A binder for this site on interleukin-4 from catfish (Siluroidei) faces two kinds of chemistry side by side. One target helix presents a greasy stretch of aliphatic and aromatic side chains, while its neighbors carry glutamates and arginines, whose charges are costly to take out of water.

Target sequence: MKIFLLVLLISGYFCRGAESQAEECKIQSVLLKEIIEDVTEMKEKQGSLLVDNVITPKHCTLQNFCKAAAVLSKYKAEQLGLKEKEWRLPRTLIAYTRKTTCKVSPMAEQVEFHQLLLNIKHCAQKEFRDPCV

Starting minibinder, 67 residues: SQAAKQKLLELMLQLAAAAEAGDLKRAQRVMKKMEKHQAENLAANPMATVLFEILRDKFKKYIKENQ

A model of the two together, with the target as the first chain:
Amino acid sequence: MKIFLLVLLISGYFCRGAESQAEECKIQSVLLKEIIEDVTEMKEKQGSLLVDNVITPKHCTLQNFCKAAAVLSKYKAEQLGLKEKEWRLPRTLIAYTRKTTCKVSPMAEQVEFHQLLLNIKHCAQKEFRDPCV
Amino acid sequence: SQAAKQKLLELMLQLAAAAEAGDLKRAQRVMKKMEKHQAENLAANPMATVLFEILRDKFKKYIKENQ
Repeated sequence: MKIFLLVLLISGYFCRGAESQAEECKIQSVLLKEIIEDVTEMKEKQGSLLVDNVITPKHCTLQNFCKAAAVLSKYKAEQLGLKEKEWRLPRTLIAYTRKTTCKVSPMAEQVEFHQLLLNIKHCAQKEFRDPCV
Repeated sequence: SQAAKQKLLELMLQLAAAAEAGDLKRAQRVMKKMEKHQAENLAANPMATVLFEILRDKFKKYIKENQ
């Protein structure tokens, strides 16, 4: 019964915040899993749209995720051929990087939107496999 | 506010209890109260909003699997 464990984790966060590194790590793992699932299930229709290349398989830091959130936040679900409920990824990335600030500057290098999503998924999988413990 | 967080905590515990008891109707009623409470009192907190949305989506899947 996974919903009970999720309730306990979220309840602890609301009562205390993330008071320890272990609690913060558990919340971050939940968010990473949701990022992976969101990209995996996404069927966007504008995958060839060019976007700034802000996150790559070799650069998976919180700064890179923060920049990815900013890039994705420029787009509404309808521009991507998605229903609103299918486009939570920007908000999940914002939550994942909530303690990080980043400055997004114009970049010369661009990639296809679909490739950026795959890079986000790859980085989220890498961070999910490297637990905080 | 602290009172709004405490009320959400109380509702979350009621949800867990209903789910453990297999009382799907009670669990659904509690989830509706939680949705209203979150929208009215806690919507300005982005982390709380995302975590609540995750919980709600997992709960909807749980209901489908147990109907």

The binder meets the site with its first and third helices. Each mutant is compared with the parent, the best design up to that point, and every swap is in the binder. All structures and outcomes here are computed, and only experiments could confirm them.

## Mutant 1: E53K

E53, on binder helix 3, rests against target R88 and forms a salt bridge with target R91. With E53K, the design is far less likely to bind, by the model. No reliable pose emerges, but a lysine facing arginines would be expected to turn attraction into repulsion. The parent stays.

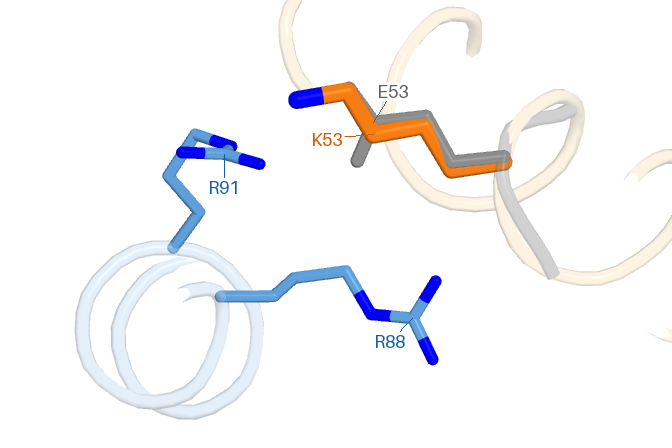
E53K laid onto the parent's pose near target R88 and R91, with the old side chain gray, the new one orange and target residues blue. Each close-up shows one of several predicted models, with close polar atoms joined by dashes; the text counts only contacts that most of the models share.

## Mutant 2: E20V, K58Y

E20V alters a helix 1 residue that grazes target F4. K58Y replaces a helix 3 lysine that lies on target L6 and forms salt bridges with target E34 and E37. The pair is far inferior by the score and cannot be placed with confidence. Lost charge pairing is a plausible contributor.

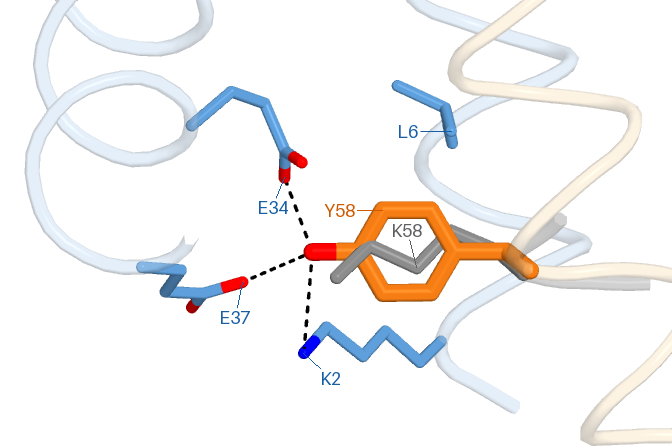
K58Y beside target K2, L6, E34 and E37.

## Mutant 3: K58Y

Here K58Y alone removes the lysine from target L6, E34 and E37. A weaker binder is expected, again of uncertain pose. Tyrosine presumably cannot stand in for a positive charge at this acidic patch. The milder loss suggests that E20V adds a cost of its own in the previous mutant.

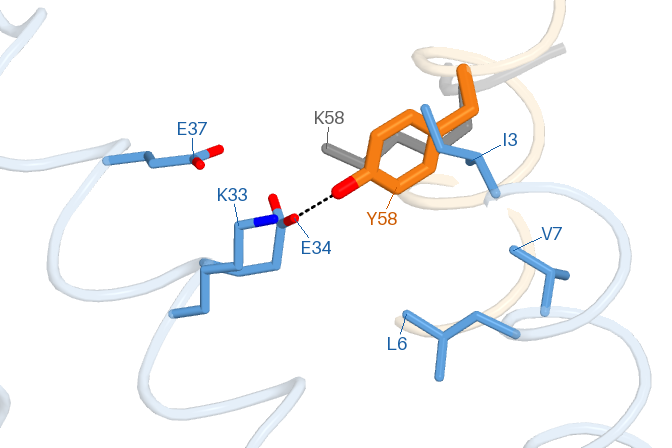
K58Y among target residues including L6, K33, E34 and E37.

## Mutant 4: K5E, A48Q, L51M, E53R

K5E and A48Q change residues that respectively skim and press on target F14. L51M changes the leucine against target I10 and Y13, and E53R the partner of target R91. The model finds binding much less likely and settles on no arrangement. Charge reversal at 53 is a suspect, as with E53K, but the swaps cannot be separated.

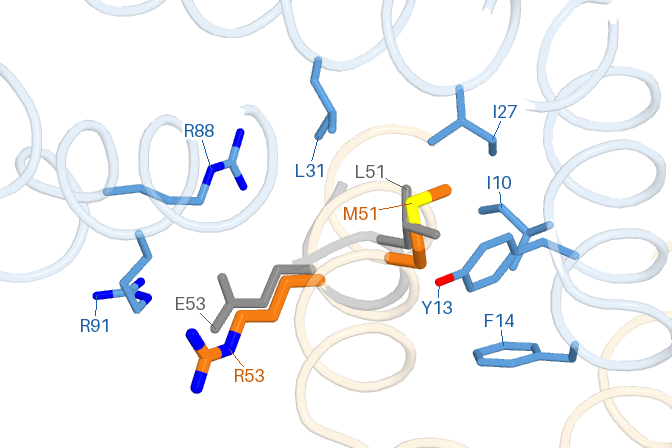
L51M and E53R laid onto the parent's pose, with target I10, Y13, R88 and R91 among the residues drawn.

## Mutant 5: E20L, L51V

E20L replaces the glutamate at the edge of target F4, and L51V shortens the side chain lying on target I10 and Y13. This mutant is inferior by the score. Its contacts are unresolved, though valine may reach too little of the hydrophobic surface.

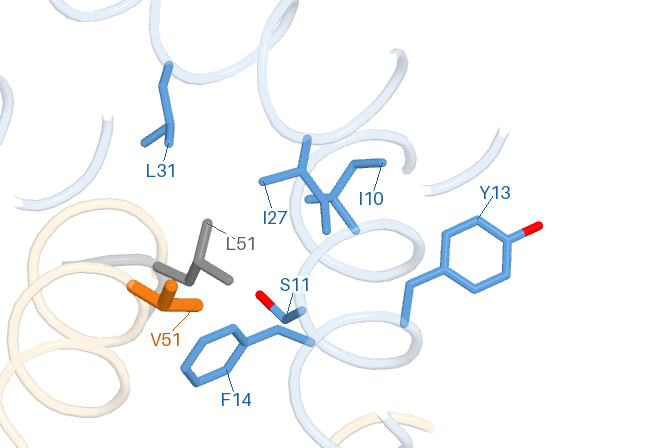
L51V near target I10, Y13, F14, I27 and L31.

## Mutant 6: E53L, I54S

E53L removes the acid beside target R88 and R91, while I54S replaces an isoleucine seated against target V30 and E34. The result is expected to be a much weaker binder, with no dependable pose. Giving up a salt bridge and the adjacent nonpolar packing together could explain the large loss.

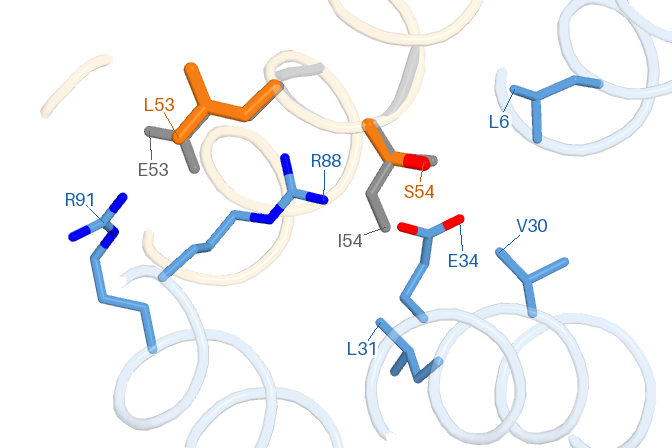
I54S and E53L laid onto the parent's pose near target V30, E34, R88 and R91.

## Mutant 7: L15A, E20F, E53R, I54S

On helix 1, L15A and E20F alter light contacts with target V7 and F4. On helix 3, E53R and I54S alter those with target R88, R91, V30 and E34. By the score, the combination is far inferior. Its placement is uncertain, but both helix 3 swaps also appear in earlier heavy losses and may again be responsible.

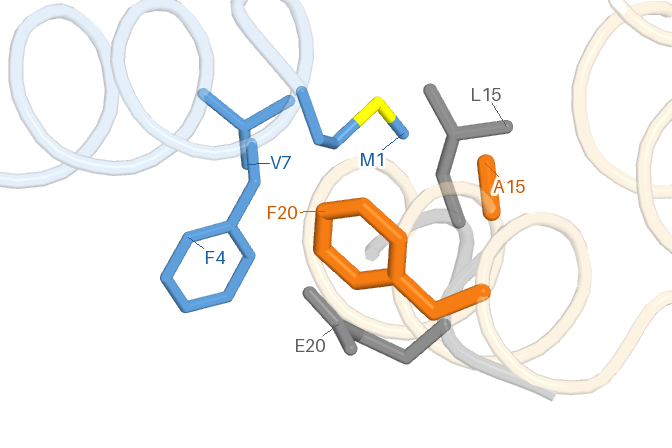
E20F and L15A laid onto the parent's pose beside target M1, F4 and V7.

## Mutant 8: E53Q

E53Q keeps the shape of the glutamate paired with target R91 but removes its charge. Binding is less likely, by the model, and no firm pose results. The charge itself appears to matter, and neutralizing it costs less than reversing it with lysine.

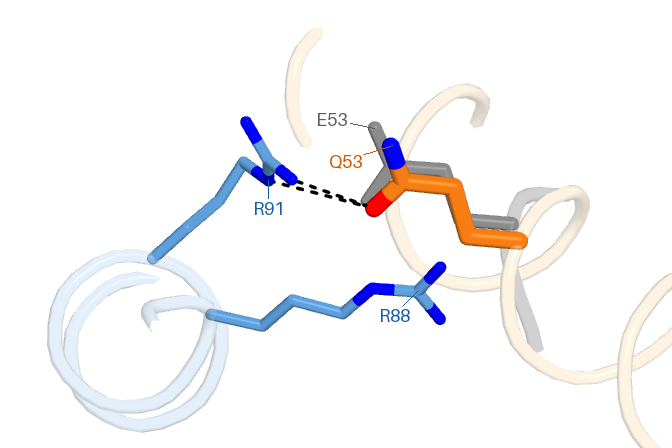
E53Q beside target R88 and R91.

## Mutant 9: E20M, L51A

E20M changes the residue brushing target F4, and L51A cuts the leucine on target I10 and Y13 back to a methyl group. The expected binding is weaker, so the starting design remains the parent. Without a trustworthy structure, a gap at 51 is only an inference, though it agrees with the mutant carrying L51V.

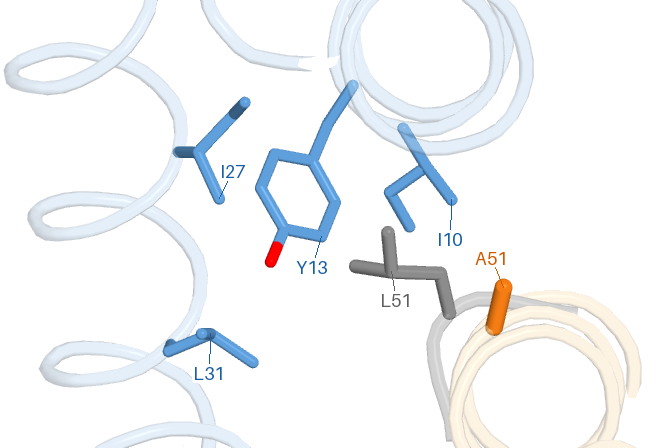
L51A near target I10, Y13, I27 and L31.

## Mutant 10: A48Y

A48Y puts an aromatic ring on helix 3, where alanine touches target F14. This mutant is more likely to bind, by the model, and becomes the parent. Y48 lies against F14 and hydrogen-bonds to its backbone, and binder L51 now reaches F14 too. Fuller coverage of that residue probably supplies the gain.

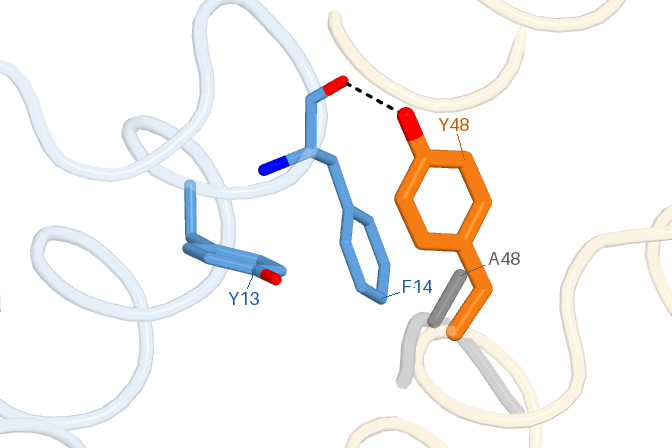
A48Y beside target Y13 and F14.

## Mutant 11: L15A

L15A trims a leucine that only skims target V7. The score is essentially unchanged, and the swap is not kept. A15 has no lasting contact, binder F59 meets target V7, and binder Y62 leaves target I3. The leucine seems to contribute little in this parent.

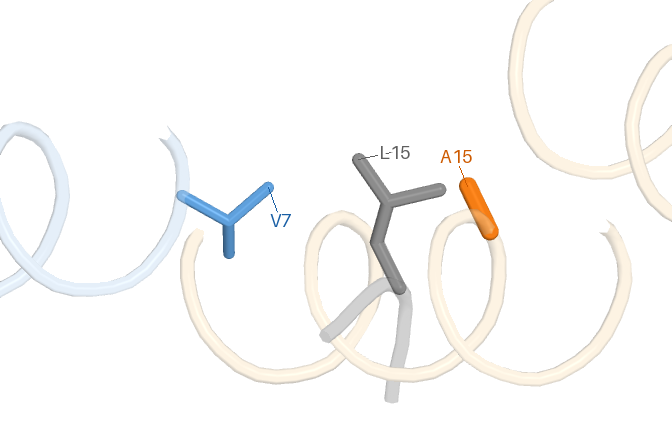
L15A beside target V7.

## Mutant 12: A16R, A19I

A16R and A19I enlarge helix 1 alanines, the first resting on target F4 and the second lacking a regular partner. The mutant is expected to be a stronger binder, and both swaps carry forward. I19 settles on target I3, whereas R16 merely grazes target F4, V7 and L8. Binder M47 and L51 gain target I27, binder L55 loses target V7, and binder R56 no longer sits near the like charge of target R88. The new packing at 19 may help, but neither swap is tested alone.

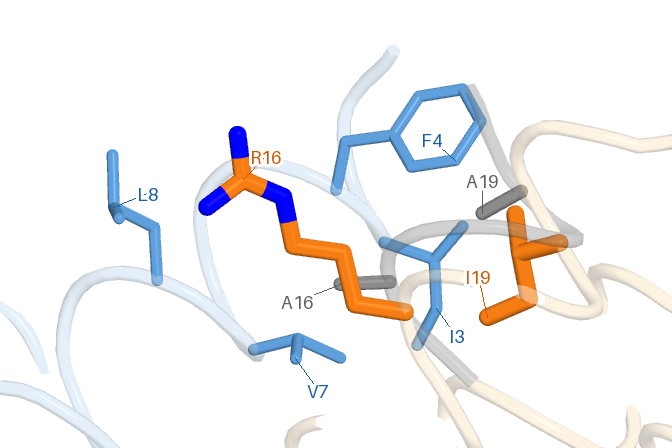
A16R and A19I with target I3, F4, V7 and L8.

## Mutant 13: L9G

L9G strips away a helix 1 side chain that covers target S11 and C15. The model finds binding about as likely as before, and the parent stands. G9 retains only a faint touch on C15, which suggests that this packing is dispensable.

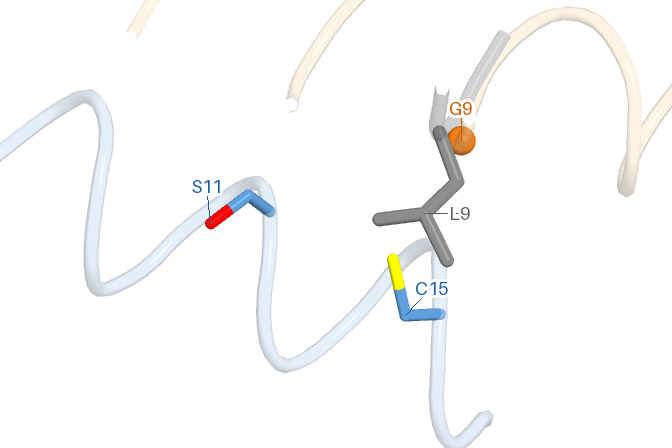
L9G beside target S11 and C15.

## Mutant 14: Y48A

Y48A returns the tyrosine on target F14 to alanine. The reversal is inferior by the score, so Y48 stays. Alanine still contacts F14, but presumably buries less of it than the ring does.

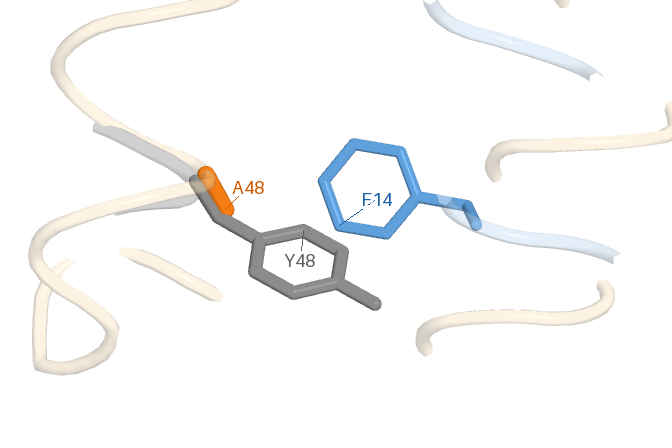
Y48A beside target F14.

## Mutant 15: E20D, I54L, D57I, K58Q

E20D shortens a residue now lying on target F4, and I54L reshapes one on target L6 and E34. D57I removes the salt bridge to target R88, and K58Q those to target E34 and E37. A far weaker binder is expected, and its pose is undetermined. Leaving both charged patches short of partners is the likeliest cause.

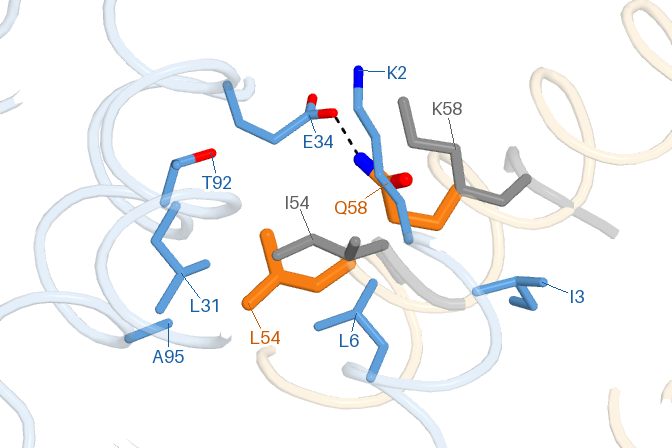
K58Q and I54L among target residues including L6, L31 and E34.

## Mutant 16: L8W, I19Y, L51F, K58I

L8W, I19Y and L51F place aromatic rings where binder L8 meets target F14, I19 meets target I3, and L51 meets target Y13, F14 and I27. K58I removes the lysine paired with target E34 and E37. Binding becomes much less likely, by the model, which offers no credible pose. Crowding may compound the loss of charge.

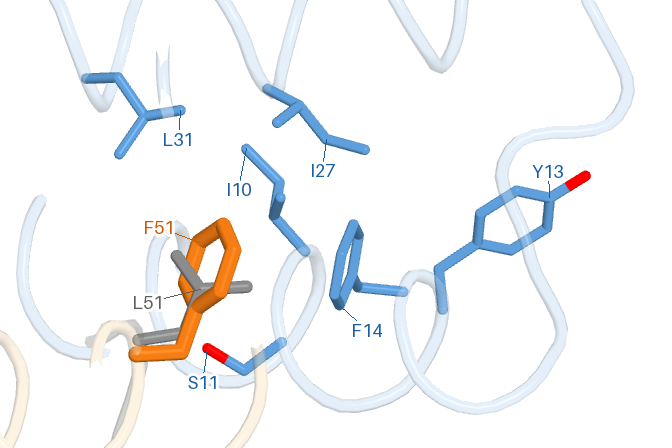
L51F near target I10, Y13, F14 and I27.

## Mutant 17: V50L

V50L lengthens a helix 3 residue that leans on target R91. Superior by the score, this mutant is the new parent. L50 spans target R88 and R91, while binder L51 gains target I10 and binder M47 loses target A95. Leucine probably covers more of the arginines' hydrocarbon stems, and it also suits a helix better than valine.

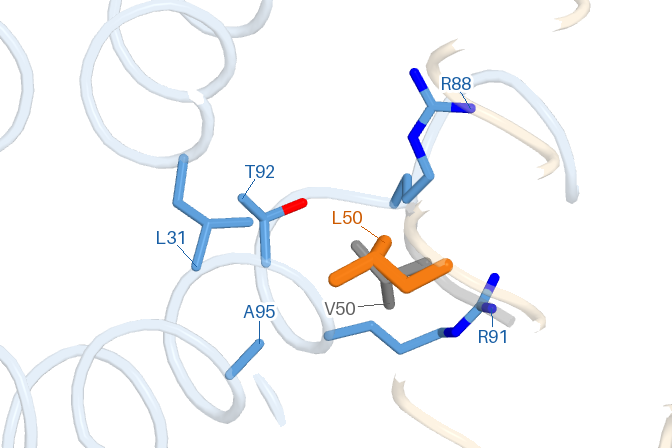
V50L with target L31, R88, R91, T92 and A95.

## Mutant 18: L8M, L9G, R16A, Y48A

L8M and Y48A change residues on target F14, L9G removes the leucine on target S11 and C15, and R16A trims the arginine now against target F4 and L8. Together they are expected to give a stronger binder, and all are kept.

M8, A16 and A48 retain those partners, while G9 makes only glancing contact. Binder K5 gains target Y13 and F14, and binder L13 gains target S11, but binder M12, M47 and L51 lose target V7, I27 and I10, respectively. Smaller side chains may let helix 1 settle differently. Since L9G alone is neutral and Y48A alone unfavorable in an earlier parent, the contacts do not clearly explain the gain.

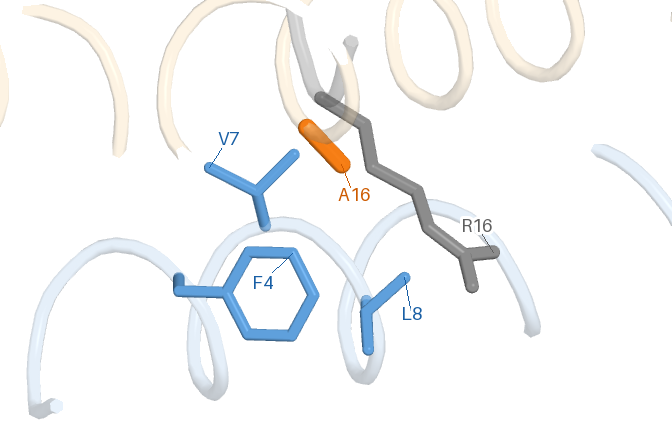
R16A beside target F4, V7 and L8.

## The resulting design

Mutant 18 is the best of the series and far superior to the start by the score, with a confidently predicted interface. Its net changes are L8M, L9G, A19I and V50L.

Final sequence: SQAAKQKMGELMLQLAAAIEAGDLKRAQRVMKKMEKHQAENLAANPMATLLFEILRDKFKKYIKENQ

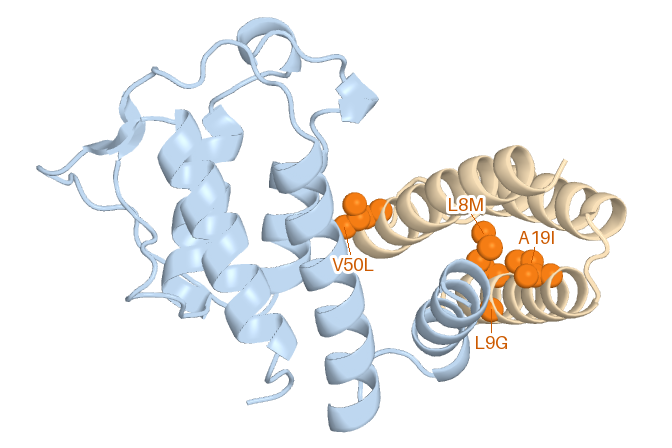
The whole final complex, with the target pale blue, the binder pale orange and side chains that differ from the start as orange spheres.

## What the site asks of a binder

The predictions favor complementary charges on helix 3: acids at binder positions 53 and 57 for target R91 and R88, and lysine at 58 for target E34 and E37. Single swaps support this at 53 and 58, while the case for 57 rests on its salt bridge and a combined mutant. Nearby, they favor aliphatic side chains with enough reach, namely L50 along the arginines, L51 on target Y13 and I54 against target E34.

The target's greasy helix is covered mainly by nonpolar residues, with binder M8, M12 and position 48 around target F14, and binder A16 and I19 by target F4. Tyrosine is preferred at 48 as a single swap, although alanine serves when helix 1 changes with it. Positions 9 and 15 tolerate small residues where tested.

The predictions argue most clearly against neutralizing or reversing the charge at 53 and against giving up the lysine at 58. Shorter or aromatic residues at 51 and serine at 54 also look unfavorable, though they appear only alongside other swaps.